The target is bacterial beta-phosphoglucomutase: MTSALAPLRAVVFDMDGTLVDNMQFHNEAWVSFAQKLGLPLTANDFQSRFAGRKNEEIIPELLGRPVAPDEVERIAEEKENHYRTLYRPHLKLHRGAEAFIQRLKEAHVPAAIATAAPQGNRELVLDGLGIRPLFASIVGAEQVTRGKPAPDIFLAAAKALGVAPTECLAFEDAVLGIISAREAGMTVVGLTTAAPEADLRKAGAHWVVQDFTQLPPALEQRLFSAQAR

The starting minibinder is: MYRPYPPLPDDADEQWERFLRYLRRFGRGRIREDRDWLYFYVQYLYRRYGVAEVYFALKDQRFRSLDEFRDAFRDWYRRYVRRHRR

The two are predicted to dock like this:
Amino acid sequence: MTSALAPLRAVVFDMDGTLVDNMQFHNEAWVSFAQKLGLPLTANDFQSRFAGRKNEEIIPELLGRPVAPDEVERIAEEKENHYRTLYRPHLKLHRGAEAFIQRLKEAHVPAAIATAAPQGNRELVLDGLGIRPLFASIVGAEQVTRGKPAPDIFLAAAKALGVAPTECLAFEDAVLGIISAREAGMTVVGLTTAAPEADLRKAGAHWVVQDFTQLPPALEQRLFSAQAR
Amino acid sequence: MYRPYPPLPDDADEQWERFLRYLRRFGRGRIREDRDWLYFYVQYLYRRYGVAEVYFALKDQRFRSLDEFRDAFRDWYRRYVRRHRR
């Protein structure tokens, strides 16, 4: 028995760009907001410049002035409400995710979500798709002190699952998220939803795939070969 | 008018001073152990310039002080800028 065949006992998913391919709707909501301000910003501008940045940094930059915290919160909620309206008719899991999660359930491999998405966005996706019961725990950014690339959110997910991080498999589509999972000590699969394969591999992803239909056989063996769980 | 990313300064000391201003504004109470300097700086560089390479260069090092981190950063940054400016 080699370390390449050591079993993985739990899975931790990021949500946006990982369980769902929804980044275009976030970008469109920002474009809509920018258009109200008369700014000629495109979805590519938001993807390339603002992805991963917090609303309290984006909003003052777009308005061209300092913005009080309560005004930031109001504007952020307006944008998130618009995103949820845009995305709701298009809710679906990333390709192959449903079948994969069902296999995890049948194999008694517990799963958790580690996401920076706000509560309203988590509710849209998890309750809107009816998938919340498939996860033993949902860890939001508000439950940890440090955000990605620090490992805190993935460590919290492993703790909630009762599984050592070295026995967890993480799925992520973002460079800072892959670093976060690797700093937690997890095995990491990168998805090319928002970043090219080269960047994901450099961030430390052990495998890179386009979607959940392309999981490598070595990974499937580590997840599903241990029949005496 | 918006630009994709602000240009990286050529001078490592100038980039360090920009980070120190960011750290004073946003880092208060968030540095609890030596590794937090690396996490915070990686987030800073990636978020602002799209550059995550500092993480890969420094991740296997330990830093007993901010001065040690600064020195490691300066060495890496000078090589990084030279390579990407040709």

Nothing here is measured in a lab: the structures and the effect of each mutation are computed predictions.

How do R3D and Y39R together change binding? The binder's Arg3, in a loop, has no lasting contact, while its Tyr39, on helix 2, lies against target Arg146, Pro149, Ala150, Pro151 and Glu183, hydrogen bonding to the last. Predicted binding erodes sharply, and the variant cannot be placed reliably. Losing that well-embedded ring is the likely cause, though neither mutation is tested alone.

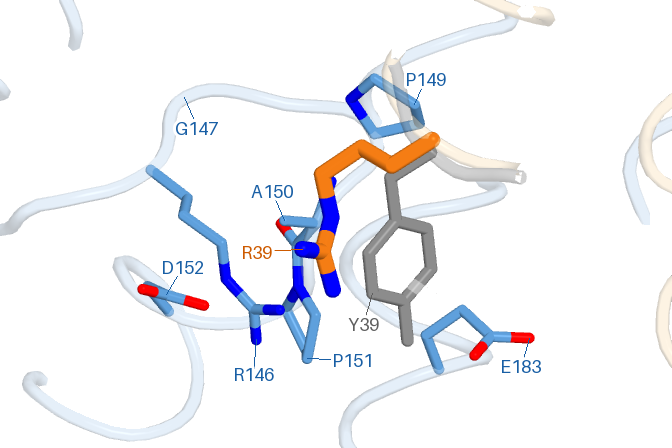
Y39R overlaid on the parent pose, with the old side chain gray, the new one orange, and target residues, including Arg146, Pro149 and Glu183, blue. Here and below, any dashes link polar atoms that lie close in one sampled model; a bond that most other predictions lack is treated as absent in the text.

Does the D36Y variant, which replaces a helix 2 aspartate salt-bridged to target Arg146, lose affinity? Yes, much of the predicted affinity is lost, and no convincing pose remains. Tyrosine is neutral and bulky, so it probably cannot stand in for a compact, negatively charged partner.

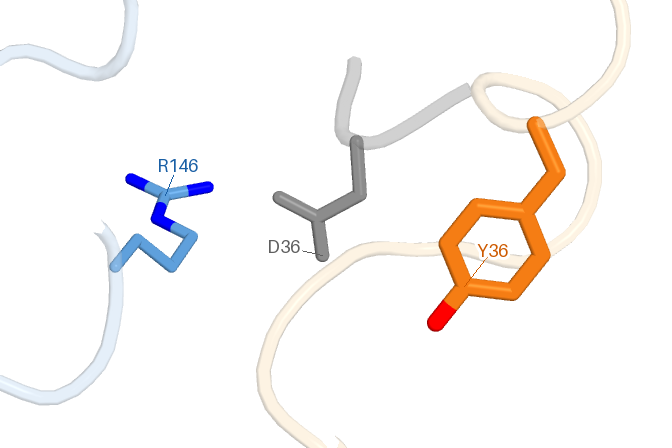
D36Y overlaid on the parent pose, beside target Arg146.

Is it true, as a colleague thinks, that Y22R binds more poorly than the parent sequence? The binder's Tyr22, on helix 1, only grazes target Glu57. Yes, predicted binding is far weaker, with no dependable pose. So faint a contact does not explain this; perhaps the ring supports the binder's own fold.

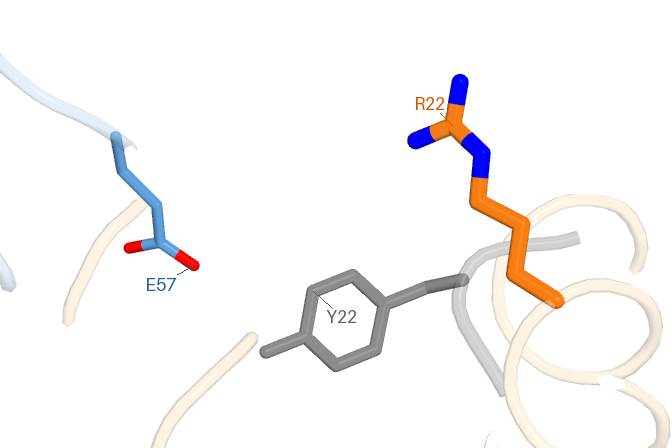
Y22R overlaid on the parent pose, near target Glu57.

What do Y46I and F56R do to binding? Tyr46, on binder helix 2, rests against target Val175 and Leu176, and Phe56, on helix 3, against target Lys202 and Ala203. The pair greatly weakens modelled binding and leaves the pose uncertain. Either lost ring could be responsible.

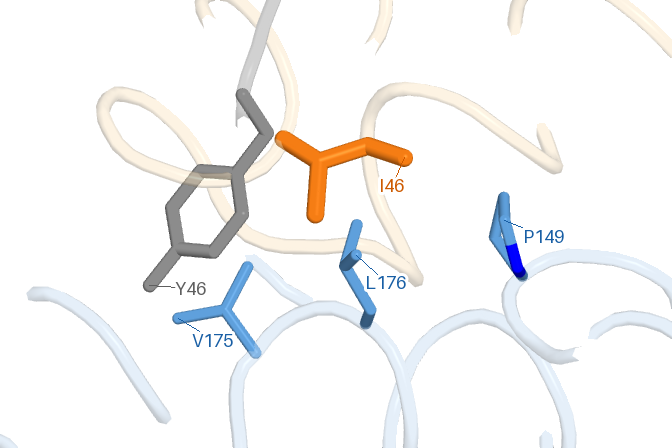
Y46I overlaid on the parent pose, with target Pro149, Val175 and Leu176.

Does Y46E, exchanging that same tyrosine beside target Val175 and Leu176 for glutamate, lose affinity? No, predicted affinity rises greatly, and this variant becomes the parent sequence. Glu46 keeps both neighbours, but the pose shifts: binder Phe56 reaches target Ile179, and binder Arg47 leaves target Arg53. The contacts alone do not explain the gain. Possibly glutamate's carbon stem supplies enough packing while its charge offsets the binder's adjacent arginines.

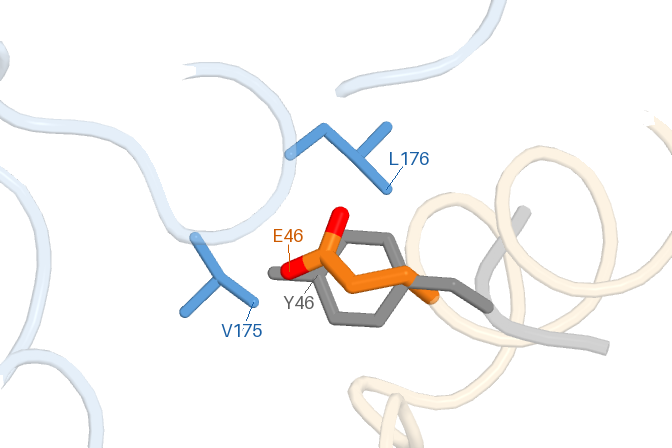
Y46E beside target Val175 and Leu176.

Would you agree with a colleague that R48L binds more poorly? Arg48, on binder helix 2, lies against the similarly charged target Arg53 and forms a salt bridge with target Glu57. Yes, predicted binding is weaker. Leucine still touches Arg53 but loses the bridge, which seems to matter more than relieving repulsion. Elsewhere, binder Tyr22 gains a hydrogen bond to Glu57, and binder Phe56 slips off target Ile179.

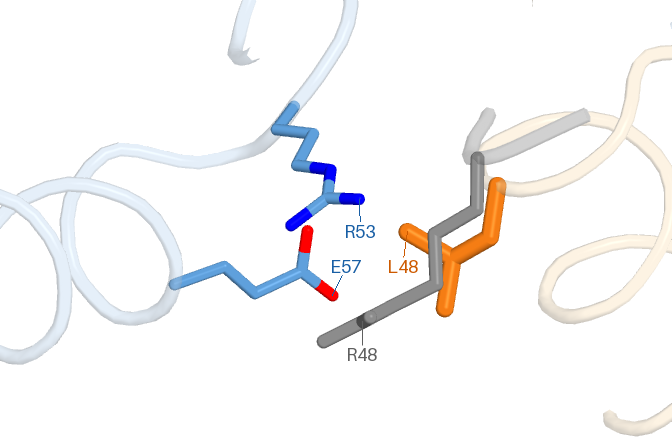
R48L with target Arg53 and Glu57.

How does binding respond to F26L with E46Y? Phe26, on binder helix 1, leans on target Glu56 and Glu57, while binder Glu46 meets target Val175 and Leu176. Predicted binding falls steeply, and no trustworthy pose emerges. Undoing the favorable glutamate probably contributes, but the share due to F26L is unknown.

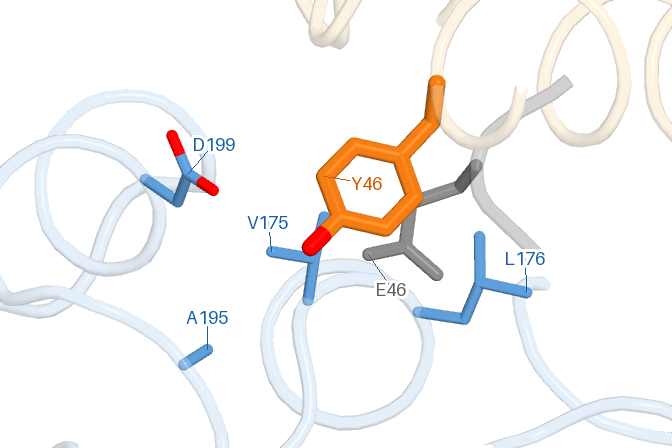
E46Y with target Val175, Leu176, Ala195 and Asp199.

Is affinity lost with P4R, which replaces a loop proline resting on target Ser48? No, the variant gains predicted affinity, and P4R joins the parent sequence. Arg4 only brushes target Gln47 and Ser48, but binder Arg3 now settles against target Gly52. Removing proline's backbone constraint may let the loop fit better.

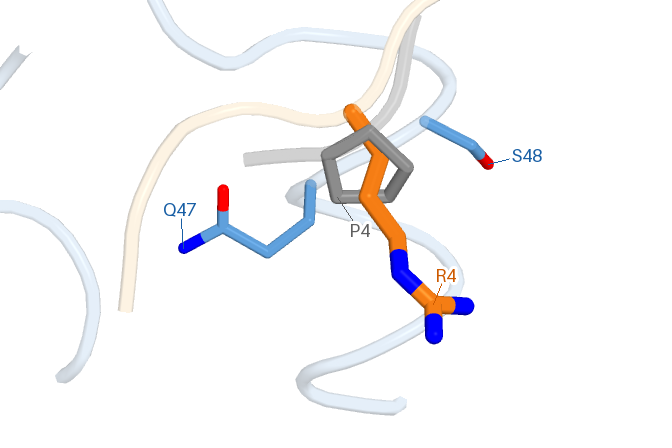
P4R beside target Gln47 and Ser48.

A colleague expects Y2I with R32Q to bind more poorly; do you? The binder's loop residue Tyr2 hydrogen bonds to the backbone of target Thr192 and covers target Ala194, Ala195 and Pro196, while its Arg32, in another loop, skims target Thr145. Binding is indeed predicted to weaken. Ile2 just reaches target Gln47 and Pro196, Gln32 holds no contact, and binder Arg3 leaves target Gly52. The missing ring is the likelier cause, though the mutations are not separated.

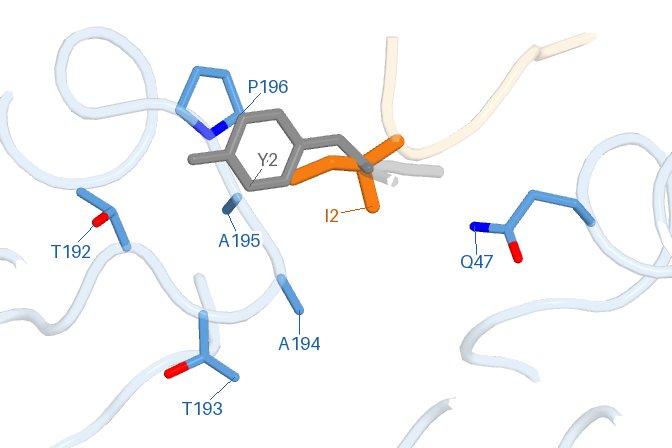
Y2I with target Gln47 and the stretch from Thr192 to Pro196.

What, briefly, is the effect of Y2R, which changes only that tyrosine lying along target Thr192 and Ala194 to Pro196? It erodes predicted binding. Arg2 keeps just a glancing contact with Pro196, and binder Arg3 and Arg48 come away from target Gly52 and Arg53, respectively. This nonpolar patch appears to prefer a flat ring to a flexible, charged chain.

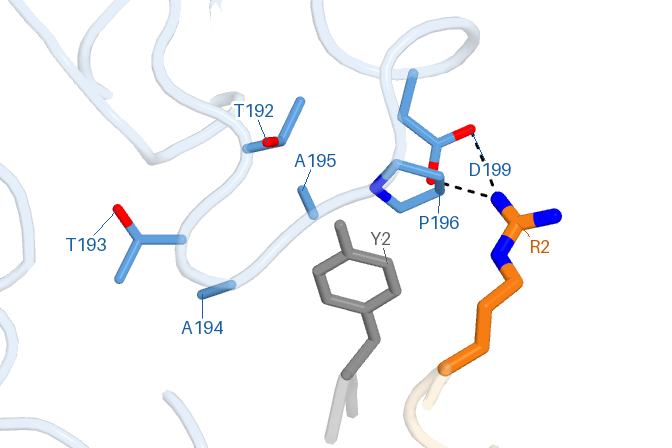
Y2R with target Thr192 to Pro196 and Asp199.

Does P6Q, at a loop proline that scarcely meets target Ser48, cost affinity? No, predicted affinity is preserved, though the mutation is not kept. Gln6 grazes target Ser48 and Arg53, while binder Arg4 gains packing against Ser48 and a backbone hydrogen bond with target Gln47. These extra contacts apparently add little.

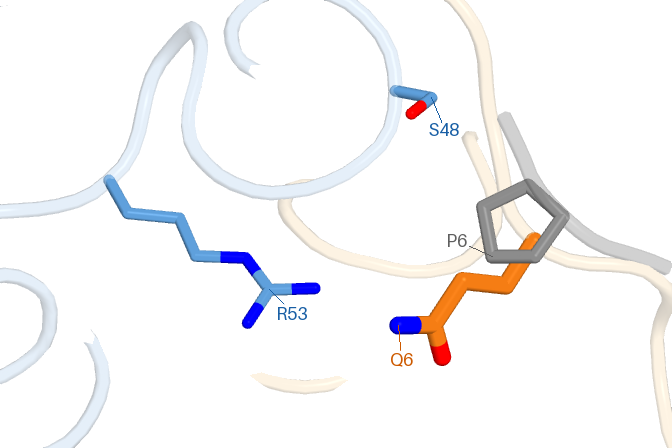
P6Q near target Ser48 and Arg53.

Is a colleague justified in thinking Q43L binds more poorly? Gln43, on binder helix 2, hydrogen bonds to the backbone of target Lys148 and sits against target Pro149 and Leu176. No, modelled binding is comparable, and the parent sequence stands. Leucine touches all three only lightly, so the hydrogen bond seems dispensable, perhaps because water can replace it.

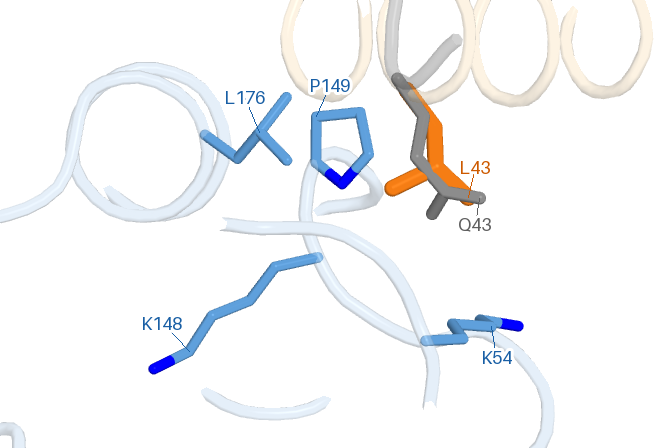
Q43L among target Lys54, Lys148, Pro149 and Leu176.

How does E46I, replacing the glutamate against target Val175 and Leu176, alter binding? It severely erodes predicted binding, leaving no reliable pose. Hydrophobic neighbours do not guarantee that a hydrophobic side chain fits. Since tyrosine also trails glutamate here, the position may need negative charge, a slender shape, or both.

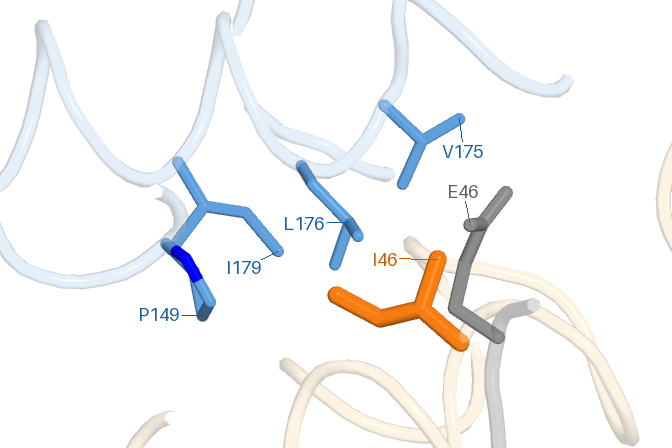
E46I overlaid on the parent pose, with target Pro149, Val175, Leu176 and Ile179.

Does the variant with Y2F and Y41L lose affinity? Binder Tyr2 bonds to the target's Thr192 backbone and covers Ala194 to Pro196, whereas Tyr41, on binder helix 2, has no consistent target contact. No, predicted affinity improves, and both mutations enter the parent sequence. Phe2 keeps the packing without the hydrogen bond, and Leu41 stays off the target. Binder Arg4 settles on target Ser48, binder Arg25 bonds to the backbone of target Glu56, and binder Gln43 leaves target Leu176. This variant alone cannot tell us which mutation helps.

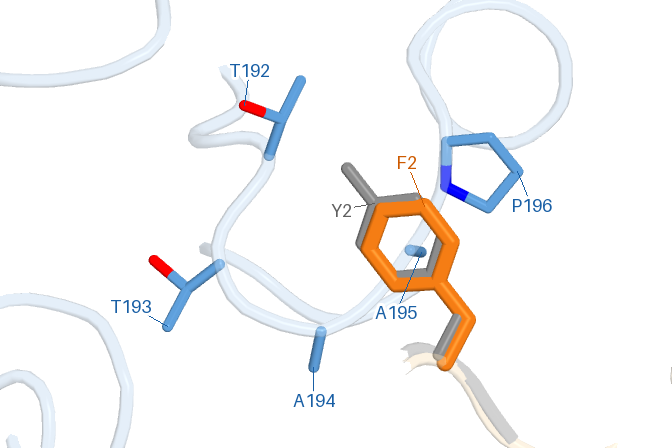
Y2F beside target Thr192 to Pro196.

Is it true, as a colleague suspects, that F2Y, returning a hydroxyl to the ring on target Ala194 to Pro196, weakens binding? No, predicted binding is about the same, and Phe2 stays. Tyrosine regains the bond to target Thr192 without evident benefit. That points to Y41L as the source of the preceding gain, perhaps through the binder's internal packing.

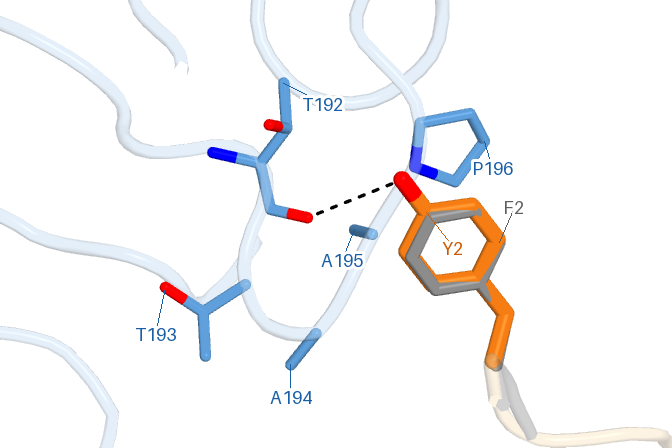
F2Y beside target Thr192 to Pro196.

What happens to binding with V42Y and R47W, both on helix 2? Binder Val42 touches target Pro149, while binder Arg47 hydrogen bonds to the backbone of target Gly52 and lies against it, Leu176 and the similarly charged Lys54. Predicted binding drops heavily, and the pose becomes uncertain. Large rings may crowd this face of the helix, though neither can be blamed individually.

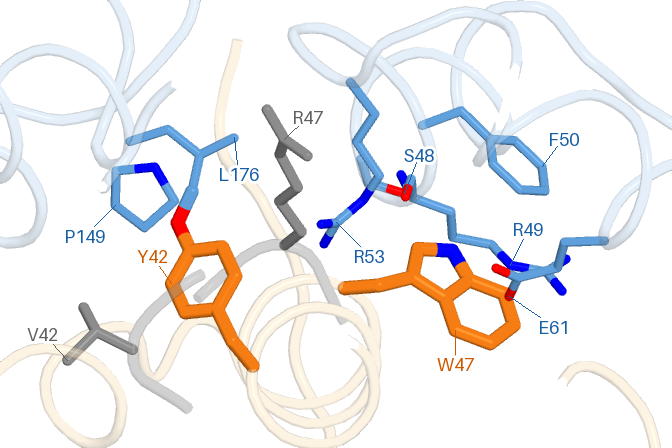
V42Y and R47W overlaid on the parent pose, with target residues including Phe50, Arg53, Pro149 and Leu176.

The best design overall carries Y2F, P4R, Y41L and Y46E, and is predicted to bind far better than the start, with a confidently modelled interface: MFRRYPPLPDDADEQWERFLRYLRRFGRGRIREDRDWLYFLVQYLERRYGVAEVYFALKDQRFRSLDEFRDAFRDWYRRYVRRHRR

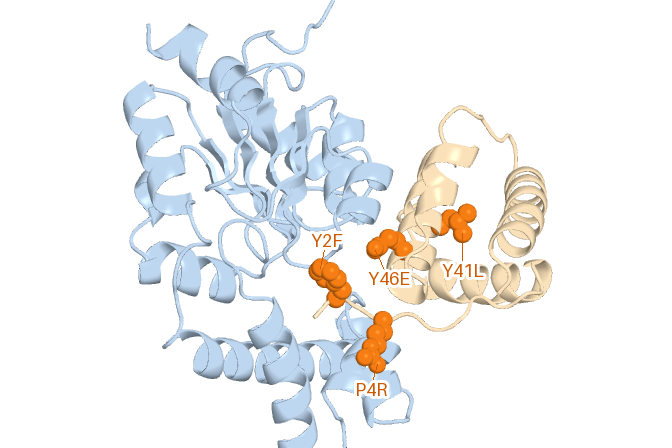
The final complex, with the target pale blue, the binder pale orange, and side chains that differ from the start as orange spheres.

What, then, does this target want from a binder? The predictions favor an interface built on binder helix 2, with glutamate at 46 beside target Val175 and Leu176, aspartate at 36 paired with target Arg146, and arginine at 48 paired with target Glu57. They also favor an aromatic ring at binder position 2 over target Ala194 to Pro196, arginine over proline at 4, tyrosine over arginine at 22, and apparently leucine at 41. The binder's Phe26, Tyr39, Val42, Arg47 and Phe56 look worth keeping, although each is changed only alongside another mutation. Its positions 6 and 43 tolerate the replacements tried.

The changes to avoid, by these predictions, are breaking those salt bridges, removing rings that lie against the target, putting isoleucine or tyrosine at 46, and adding bulk at 42 and 47 together.